Researcher: The target is an ASCH domain-containing protein from Escherichia coli.

Target sequence: MAEYKCPIVHKLKILPKYFAAVCAGTKRAELRKNDRDYRAGDVLILEEALPGSDMTGKSVCVRITHVADVSNYAPGYVLLSIAQVWIPCSERLPDEVEDVLILVTFNSDLITPLVCTARWTGDTFRRGNVTAKPGRGDGQVTHWMPLPELPINVTVKE

Starting minibinder: MRVIERKIYYMDLNNGDRVEVVVEKEDDGKYILTMRNLSTNEKYKLIVDGDDLFFFSSDRLFRILFIRFLLQYLDIQ

Folding the sequences together gives this model.
């Protein structure tokens, strides 16, 4: 059995226009200096920073899905394919009252976990008649992620 | 109170047991959920009154199953 290594979290700075593109789902690759041991399965925390390194306080988490050797074109660099990740509630909760995807577990081998939408209220997740809490309770929310963008040219009435 | 709607749902557990959930809506807006494991004949009841959940048993598995059922099926909420 190959040795299993825990995923590593890498914190990187990103300019606002590229940050916005990652959050929108239109930018799914990062070209970075190969100054770390980037591996598929690792997590990037992309921290929005102005030129001159002033942090805006915004960040986004993505998972490295593939690492491509591009040394023939850009010596010393790697191309990182990235995708949105499930965010553990123990690490970070949603910043705004919004609808999100949640992963609910039930502390029983008999009952499969459930993925569903729910509204973050500021301290709980609400779906219909159920209030589910991060990390505890009979249906505990272990992870969440933002809802995907709607397809181009689709609008949702309020 | 009288039942004005009745729906029957089924859930499968990982051990192969099948659970029947009968949902009855009363004319006062309450829902009566009766859950029965078809392999064991164990049966438990939940009353849903708006956001209030009234469990008629301390059996933890059935409480969890009721919560999972409610999260999965929006049309009874």
């Amino acid at each position: 059995m190959a040795e299993y290594k825990c995923p590593i979290v890498h914190k990187l700075k990103i300019l606002p226009k590229y940050f916005a593109a990652v959050c929108a789902g239109t930018k799914r690759a990062e070209l970075r200096k190969n100054d770390r041991d980037y591996r598929a399965g690792d997590v990037l925390i992309l921290e929005e920073a102005l030129p001159g390194s002033d942090m805006t306080g915004k960040s986004v988490c993505v998972r490295i899905t593939h690492v491509a050797d591009v040394s023939n074109y850009a010596p010393g660099y790697v191309l990182l394919s990235i995708a949105q990740v499930w965010i553990p509630c123990s690490e970070r909760l949603p910043d705004e009252v919004e609808d999100v995807l949640i992963l609910v577990t039930f502390n029983s081998d008999l009952i499969t976990p459930l993925v569903c939408t729910a509204r973050w209220t500021g301290d709980t997740f609400r779906r219909g008649n159920v209030t589910a809490k991060p990390g505890r309770g009979d249906g505990q929310v272990t992870h969440w992620m933002p809802l995907p963008e709607l397809p181009i040219n689709v609008t949702v009435k309020e | 109170m009288r039942v004005i709607e009745r729906k029957i749902y089924y859930m499968d557990l990982n051990n192969g047991d099948r659970v029947e959930v009968v949902v009855e809506k009363e004319d006062d807006g309450k829902y009566i959920l009766t859950m029965r494991n078809l392999s064991t004949n164990e049966k438990y009841k939940l009353i849903v009154d708006g956001d209030d959940l009234f469990f008629f048993s301390s059996d933890r598995l059935f409480r969890i199953l009721f919560i999972r059922f409610l999260l999965q099926y929006l049309d009874i909420q």

Modeller: Every structure and binding outcome here is computed, with no measurement behind it.

Researcher: Take the binder swaps G50L, R60S and R68I. Gly50's backbone hydrogen-bonds to target Asn129, and Arg60 to the backbone of target Asn107. Arg68 lies against target Phe106, Ile111 and Leu114 and hydrogen-bonds to Thr112 and Pro113. How does this candidate look for binding?

Modeller: Very poor; predicted binding falls far below the starting design's. No reliable pose emerges, and any of the three swaps could be responsible.

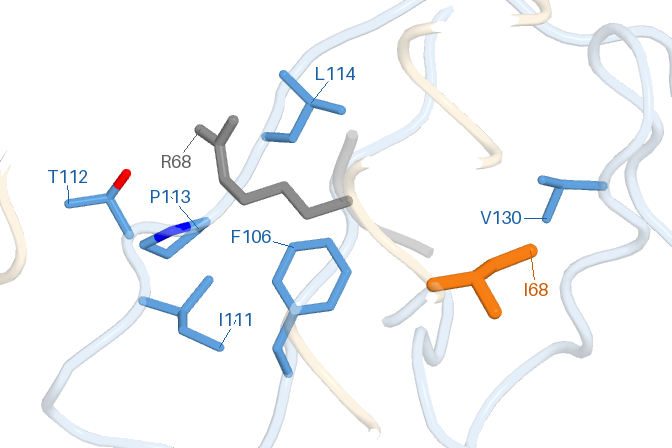
R68I overlaid on the earlier pose near Phe106, Ile111, Thr112 and Leu114, with the old side chain gray, the new one orange and target residues blue. Only one of the repeated predictions is pictured each time, with dashes for its possible hydrogen bonds; the text counts only contacts that most of the models share.

Researcher: Leu71, on the binder's helix, nestles among target Val104, Phe106, Leu114, Arg127 and Val130. If the running best acquires L71A, which way does binding move?

Modeller: Sharply downward, the prediction says. Ala71 keeps a backbone hydrogen bond to target Arg127 but loses the packing, probably leaving a largely hydrophobic pocket unfilled.

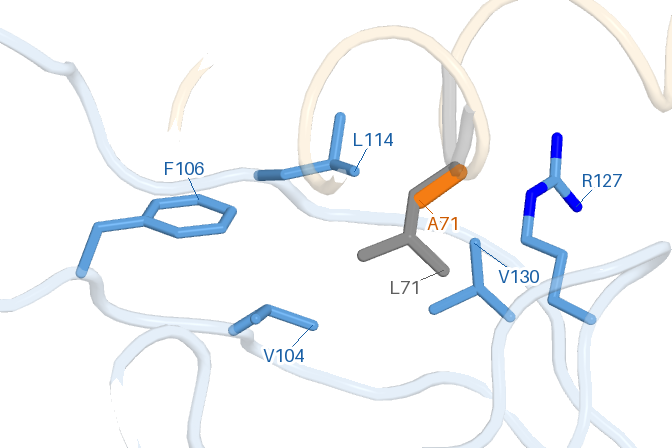
L71A beside target Val104, Phe106, Leu114, Arg127 and Val130.

Researcher: Now L71A comes with D51E and Q77M. Binder loop residue Asp51 forms a salt bridge with target Arg126, while Gln77 touches target Gly128 and hydrogen-bonds to Asn129. Would dropping this candidate mean missing a better binder?

Modeller: No, predicted binding declines steeply. Glu51 loses the salt bridge, Met77 merely rests on target Asn129, and Ala71 again loses the packing, which could suffice to explain the fall.

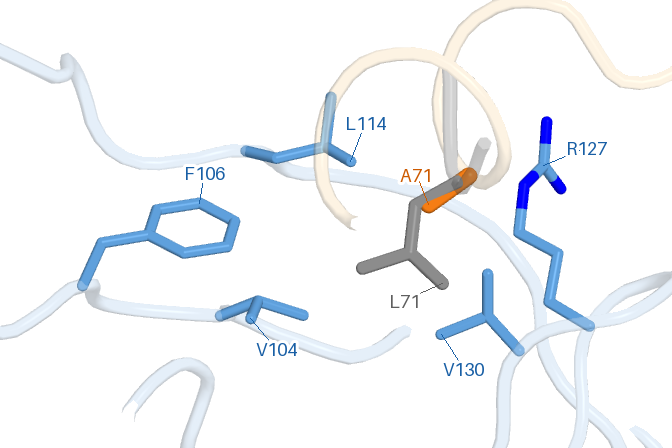
L71A within the triple swap, beside target Val104, Phe106, Leu114, Arg127 and Val130.

Researcher: Arg63, on the binder's helix, pairs with target Asp138. How does R63Q look?

Modeller: Unremarkable, with predicted binding about unchanged. Gln63 makes no lasting contact, but binder Arg60 takes over the salt bridge, which may compensate.

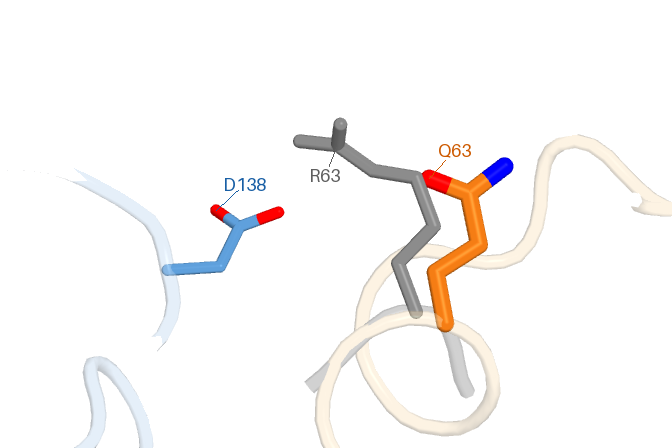
R63Q near target Asp138.

Researcher: Binder loop residue Leu74 leans on target Arg127. Where would L74M send binding?

Modeller: Probably nowhere; the prediction stays flat. Met74 only grazes target Gly128 and Asn129, while binder Asp75 forms a salt bridge with Arg127, perhaps offsetting the lost packing.

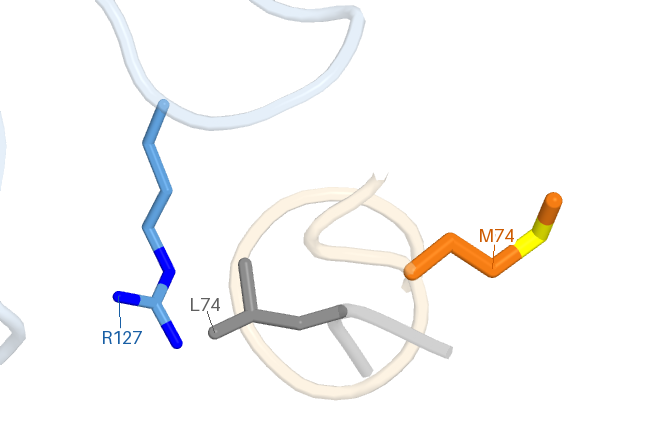
L74M near target Arg127.

Researcher: I'm tempted to drop I64V, at a helix position touching target Phe106, Ile111 and Asp138. Would I miss a better binder?

Modeller: No, it is predicted to bind about the same. Valine reaches the same residues, so isoleucine's extra carbon seems dispensable.

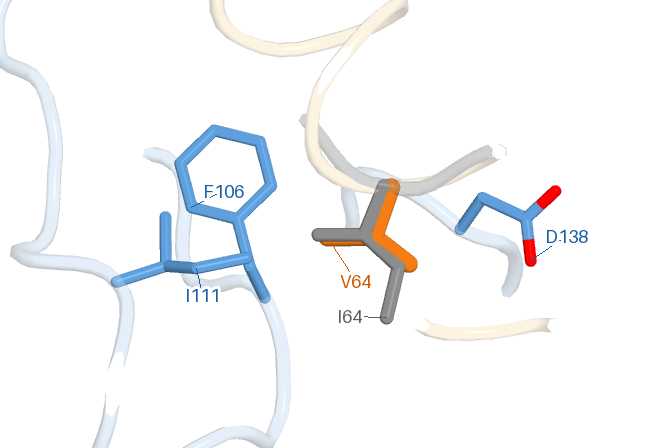
I64V beside target Phe106, Ile111 and Asp138.

Researcher: How does R68I look alone, given Arg68's packing and hydrogen bonds around target Thr112?

Modeller: Very poor; predicted binding deteriorates greatly, with no dependable pose. Arginine offers a long stem for packing and a tip that donates hydrogen bonds, and short, nonpolar isoleucine presumably cannot do both jobs. This swap alone could account for the first candidate's result.

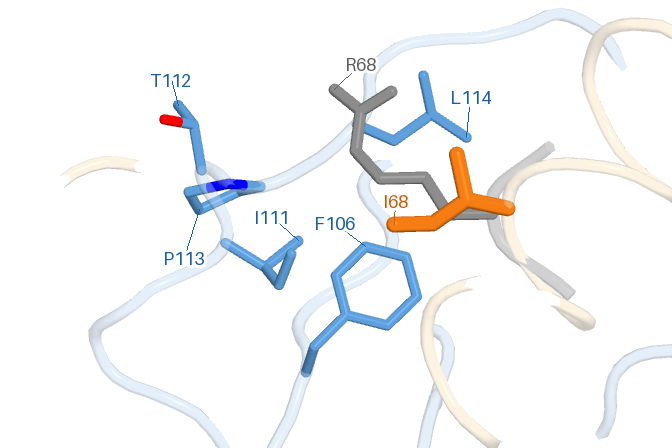
R68I beside target Phe106, Ile111, Thr112, Pro113 and Leu114.

Researcher: Leu70, on the binder's helix, touches target Val130. Which direction would binding take with L70E?

Modeller: Far downward, most likely. The complex has no convincing pose, so I can only infer that a charge is unwelcome against that nonpolar valine.

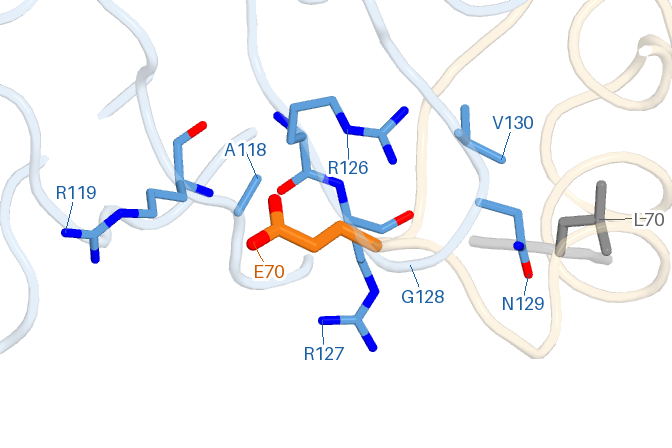
L70E overlaid on the earlier pose near target Arg126, Arg127, Asn129 and Val130.

Researcher: Binder Ile67 also sits against target Val130. Is a better binder lost if I skip I67Y?

Modeller: No, computed binding is similar. Tyr67 additionally reaches target Phe106 and Gly139 and hydrogen-bonds to Thr131's backbone, but binder Val48 leaves target Asn129 and Leu71 loses packing on Arg127. Gains and losses may cancel.

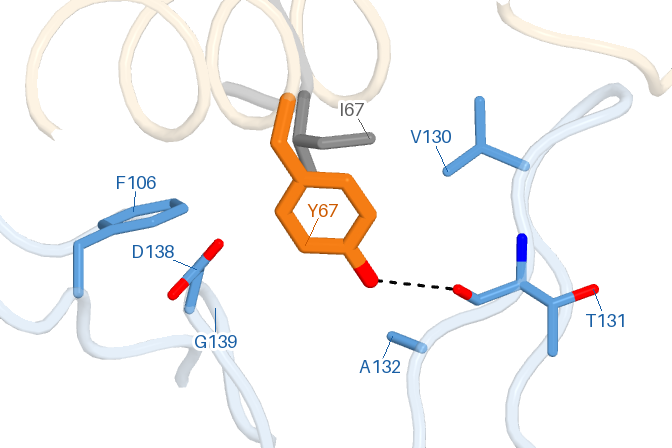
I67Y among target Phe106, Val130, Thr131 and Gly139.

Researcher: How about L13A, G50A and L70I? Leu13, on a binder strand, brushes target Leu110, Gly50 bonds to target Asn129, and Leu70 touches target Val130.

Modeller: Predicted binding is far weaker, and no trustworthy pose appears. Alanine might strain a loop that relies on glycine's flexibility, or isoleucine might suit the helix less, but the swaps can't be separated.

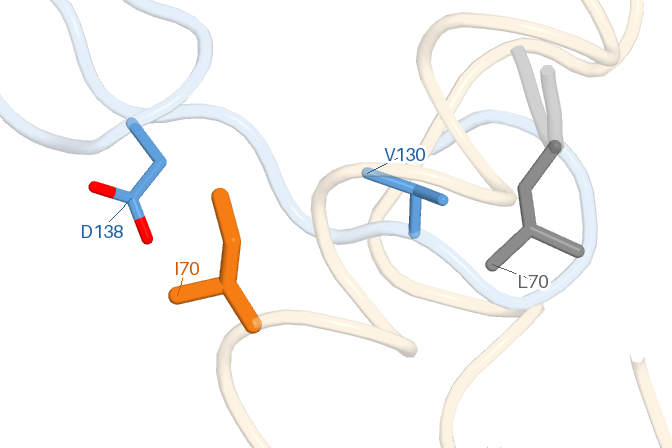
L70I overlaid on the earlier pose near target Val130 and Asp138.

Researcher: Suppose the running best acquires N14H, N15D and L74V. Binder loop residues Asn14 and Asn15 touch target Leu110, with Asn14 hydrogen-bonding to its backbone and Asp109's. Leu74 rests on target Arg127. Which way does binding go?

Modeller: Downward, by the prediction. His14 keeps the bond to target Leu110 and touches Thr112 but loses the bond to Asp109, while Asp15 and Val74 keep their packing. That lost bond, or new negative charge near Asp109, may contribute.

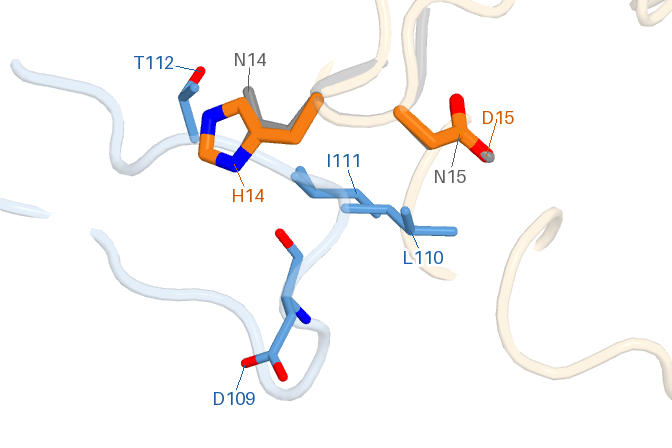
N14H and N15D beside target Asp109, Leu110, Ile111 and Thr112.

Researcher: L71T changes the leucine in the pocket by target Val104 and Phe106. Would omitting it cost me a better binder?

Modeller: No, predicted binding declines. Thr71 still touches target Leu114 and Val130 but not Val104 or Phe106, and binder Asp51 loses its salt bridge. Threonine is probably too small and polar here.

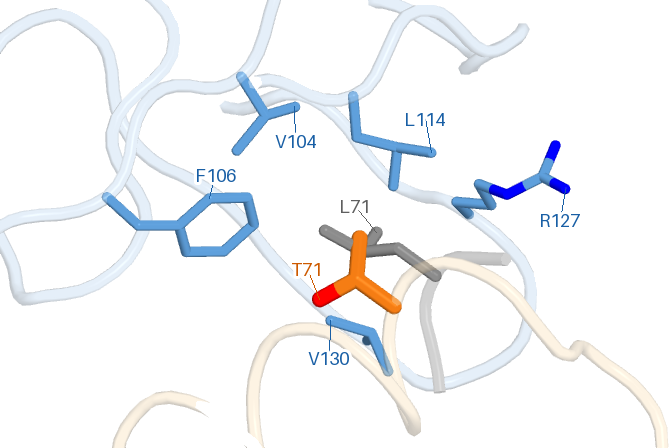
L71T beside target Val104, Phe106, Leu114, Arg127 and Val130.

Researcher: How do D51N, I64E and Q72E look? Asp51 pairs with target Arg126, Ile64 touches target Phe106, Ile111 and Asp138, and helix residue Gln72 touches target Leu114.

Modeller: Promising: predicted binding improves, and this becomes the running best. Asn51 trades the salt bridge for a hydrogen bond to target Gly128's backbone. Glu64 bonds to the backbone of target Asn107 and Ser108, while Glu72 makes little contact. The new bonds may outweigh Glu64's closeness to the like-charged target Asp138, especially with binder Arg60 now joining Arg63 there. No single swap can take the credit.

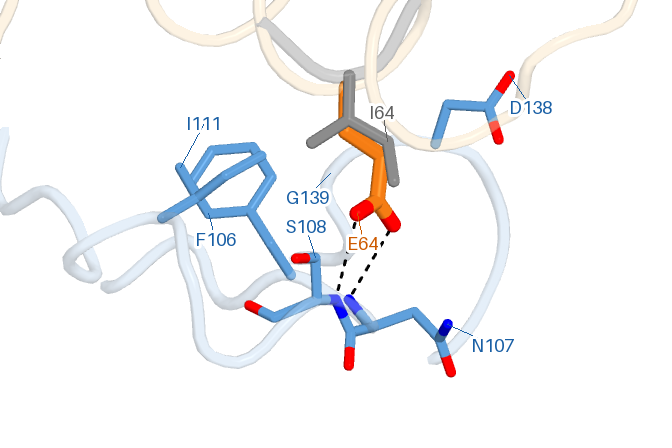
I64E among target Phe106, Asn107, Ser108, Ile111 and Asp138.

Researcher: In this running best, Leu71 contacts target Val104, Leu114, Arg127 and Val130. Where would L71F take binding?

Modeller: Downward, most likely. Phe71 reaches target Ile102 and Ala132 but loses Val104, while binder Ile67 loses target Val130 and Asn51 its hydrogen bond. The ring may nudge the binder out of place. With alanine and threonine, this suggests the pocket prefers leucine's size and shape.

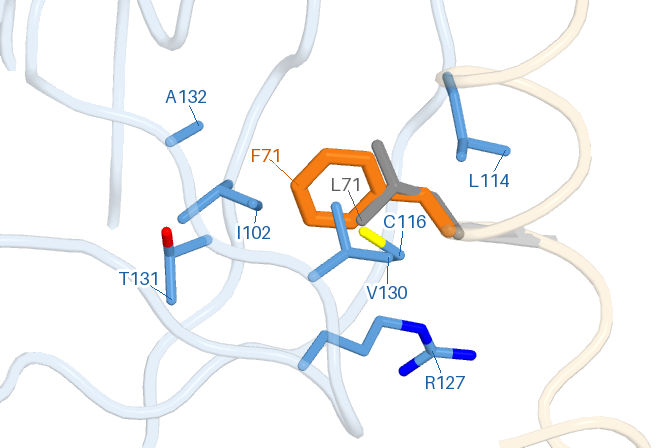
L71F among target Ile102, Leu114, Arg127, Val130 and Ala132.

Researcher: I'm tempted to drop the candidate with I67L, R68E and L74I. Ile67 touches target Val130 and Asp138, Arg68 holds the patch around target Thr112, and Leu74 meets target Arg127. Would I miss a better binder?

Modeller: No, predicted binding plunges, leaving no credible pose. Glutamate cannot donate arginine's hydrogen bond, which makes R68E a suspect, though it isn't isolated.

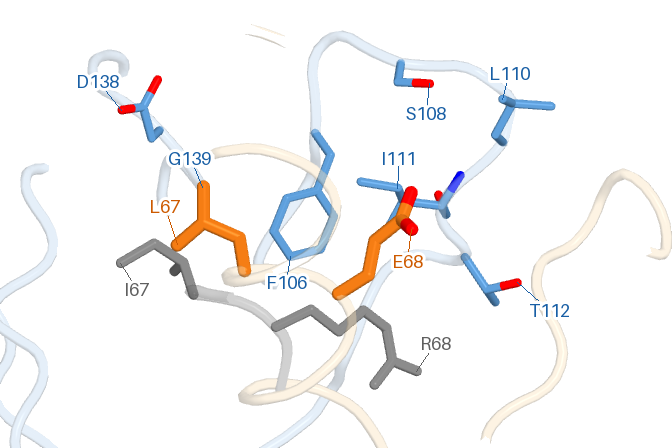
R68E and I67L overlaid on the earlier pose near target Phe106, Ile111, Thr112 and Asp138.

Researcher: Binder Glu72 only skims target Leu114 and Arg127. How does E72K look?

Modeller: Unremarkable; computed binding holds about level. Lys72 lies against target Leu114, and binder Asn51 loses its bond to Gly128. Charge at this position appears to matter little.

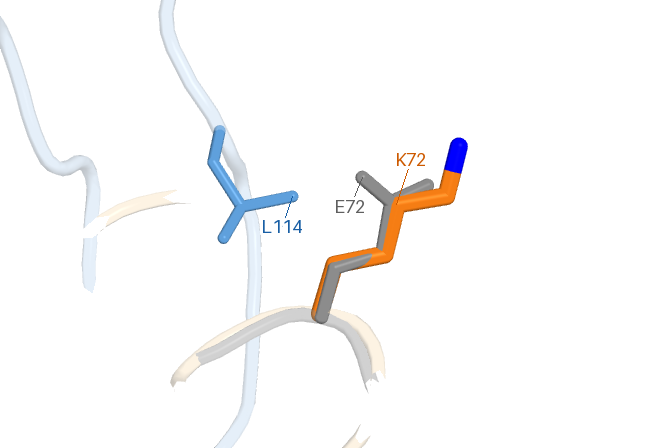
E72K beside target Leu114.

Researcher: Imagine R68L, L70N and L71E, replacing the arginine by target Thr112, the leucine on target Val130 and the leucine in the pocket. Which way does binding move?

Modeller: Steeply downward in the prediction, without a reliable pose. Hydrogen bonding at 68 and nonpolar packing at 70 and 71 are probably all compromised, in unknown shares.

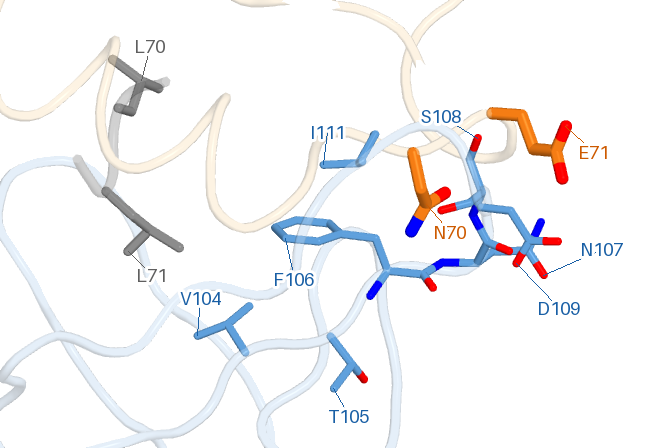
L71E and L70N overlaid on the earlier pose near target Val104, Phe106 and Ile111.

Researcher: Would dropping E64R, R68I and L71D mean missing a better binder? Glu64 bonds to target Asn107 and Ser108, Arg68 to target Thr112, and Leu71 fills the pocket.

Modeller: No, expected binding is far weaker, with no settled pose. R68I was very damaging alone, and aspartate probably suits the pocket badly, so this says little about Arg64.

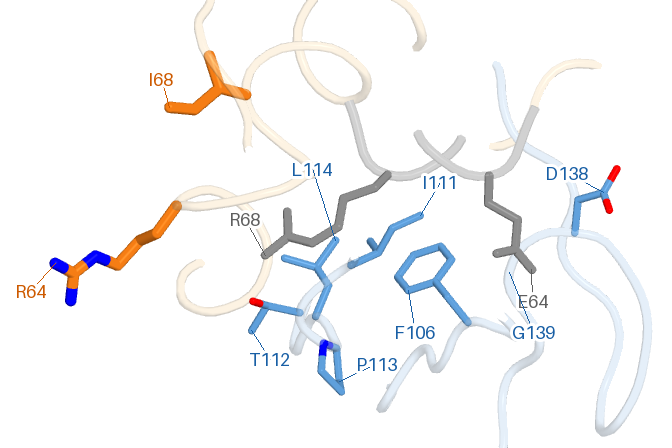
E64R and R68I overlaid on the earlier pose near target Phe106, Ile111, Thr112 and Asp138.

Researcher: And how does L74P look, at the binder leucine resting on target Arg127?

Modeller: Promising: predicted binding improves, making this the running best. Pro74 keeps that contact, and binder Asn51 gains a hydrogen bond to target Asn129's backbone. Since methionine changed little, proline may help by stiffening the loop after the helix, though the contacts don't establish that.

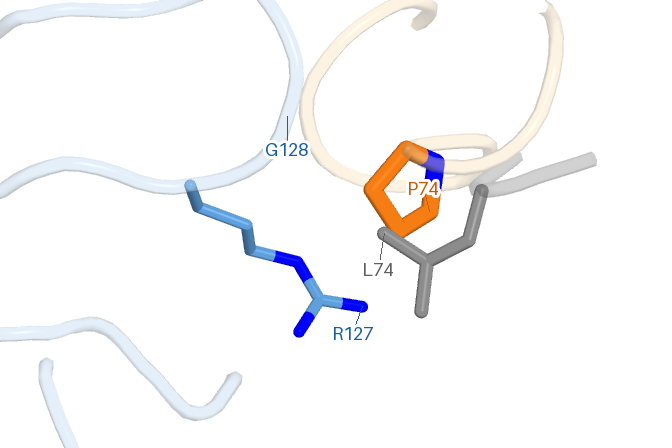
L74P beside target Arg127 and Gly128.

Researcher: Which design comes out best overall?

Modeller: That one, carrying D51N, I64E, Q72E and L74P. It has a confidently modelled interface and is predicted to bind far better than the starting design.

Final sequence: MRVIERKIYYMDLNNGDRVEVVVEKEDDGKYILTMRNLSTNEKYKLIVDGNDLFFFSSDRLFRELFIRFLLEYPDIQ

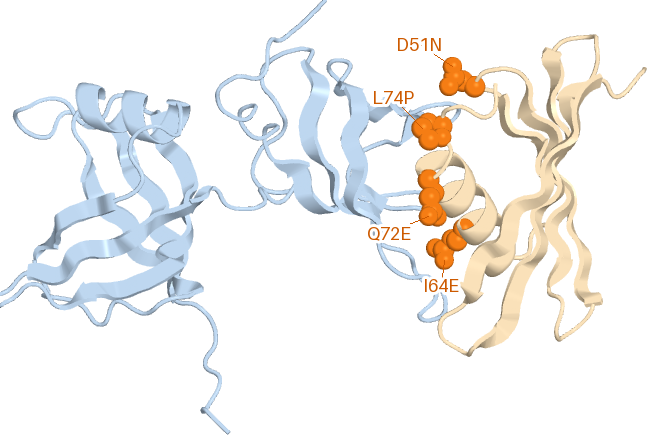
The whole final complex, with the target pale blue, the binder pale orange and the changed side chains as orange spheres.

Researcher: So what does this target want from a binder?

Modeller: The predictions favor a helix anchored by Leu71 in the pocket of target Val104, Leu114 and Val130, with nonpolar Leu70 on Val130. Arg68 supplies both packing on target Phe106, Ile111 and Leu114 and a hydrogen bond to Thr112's backbone.

Around that core, they favor Pro74 against target Arg127 and, as part of a group of swaps, Asn51 and Glu64 bonding to the backbone of target loops. The best design also keeps Asn14 by target Asp109 and Leu110, Gly50 by Asn129, and arginines near Asp138. Binder positions 63, 67 and 72 tolerate the single swaps tried.

The predictions argue against replacing Arg68, putting negative charge at 70, or making 71 smaller, polar or aromatic. Extra contacts from a larger side chain seem to bring no gain when they displace others.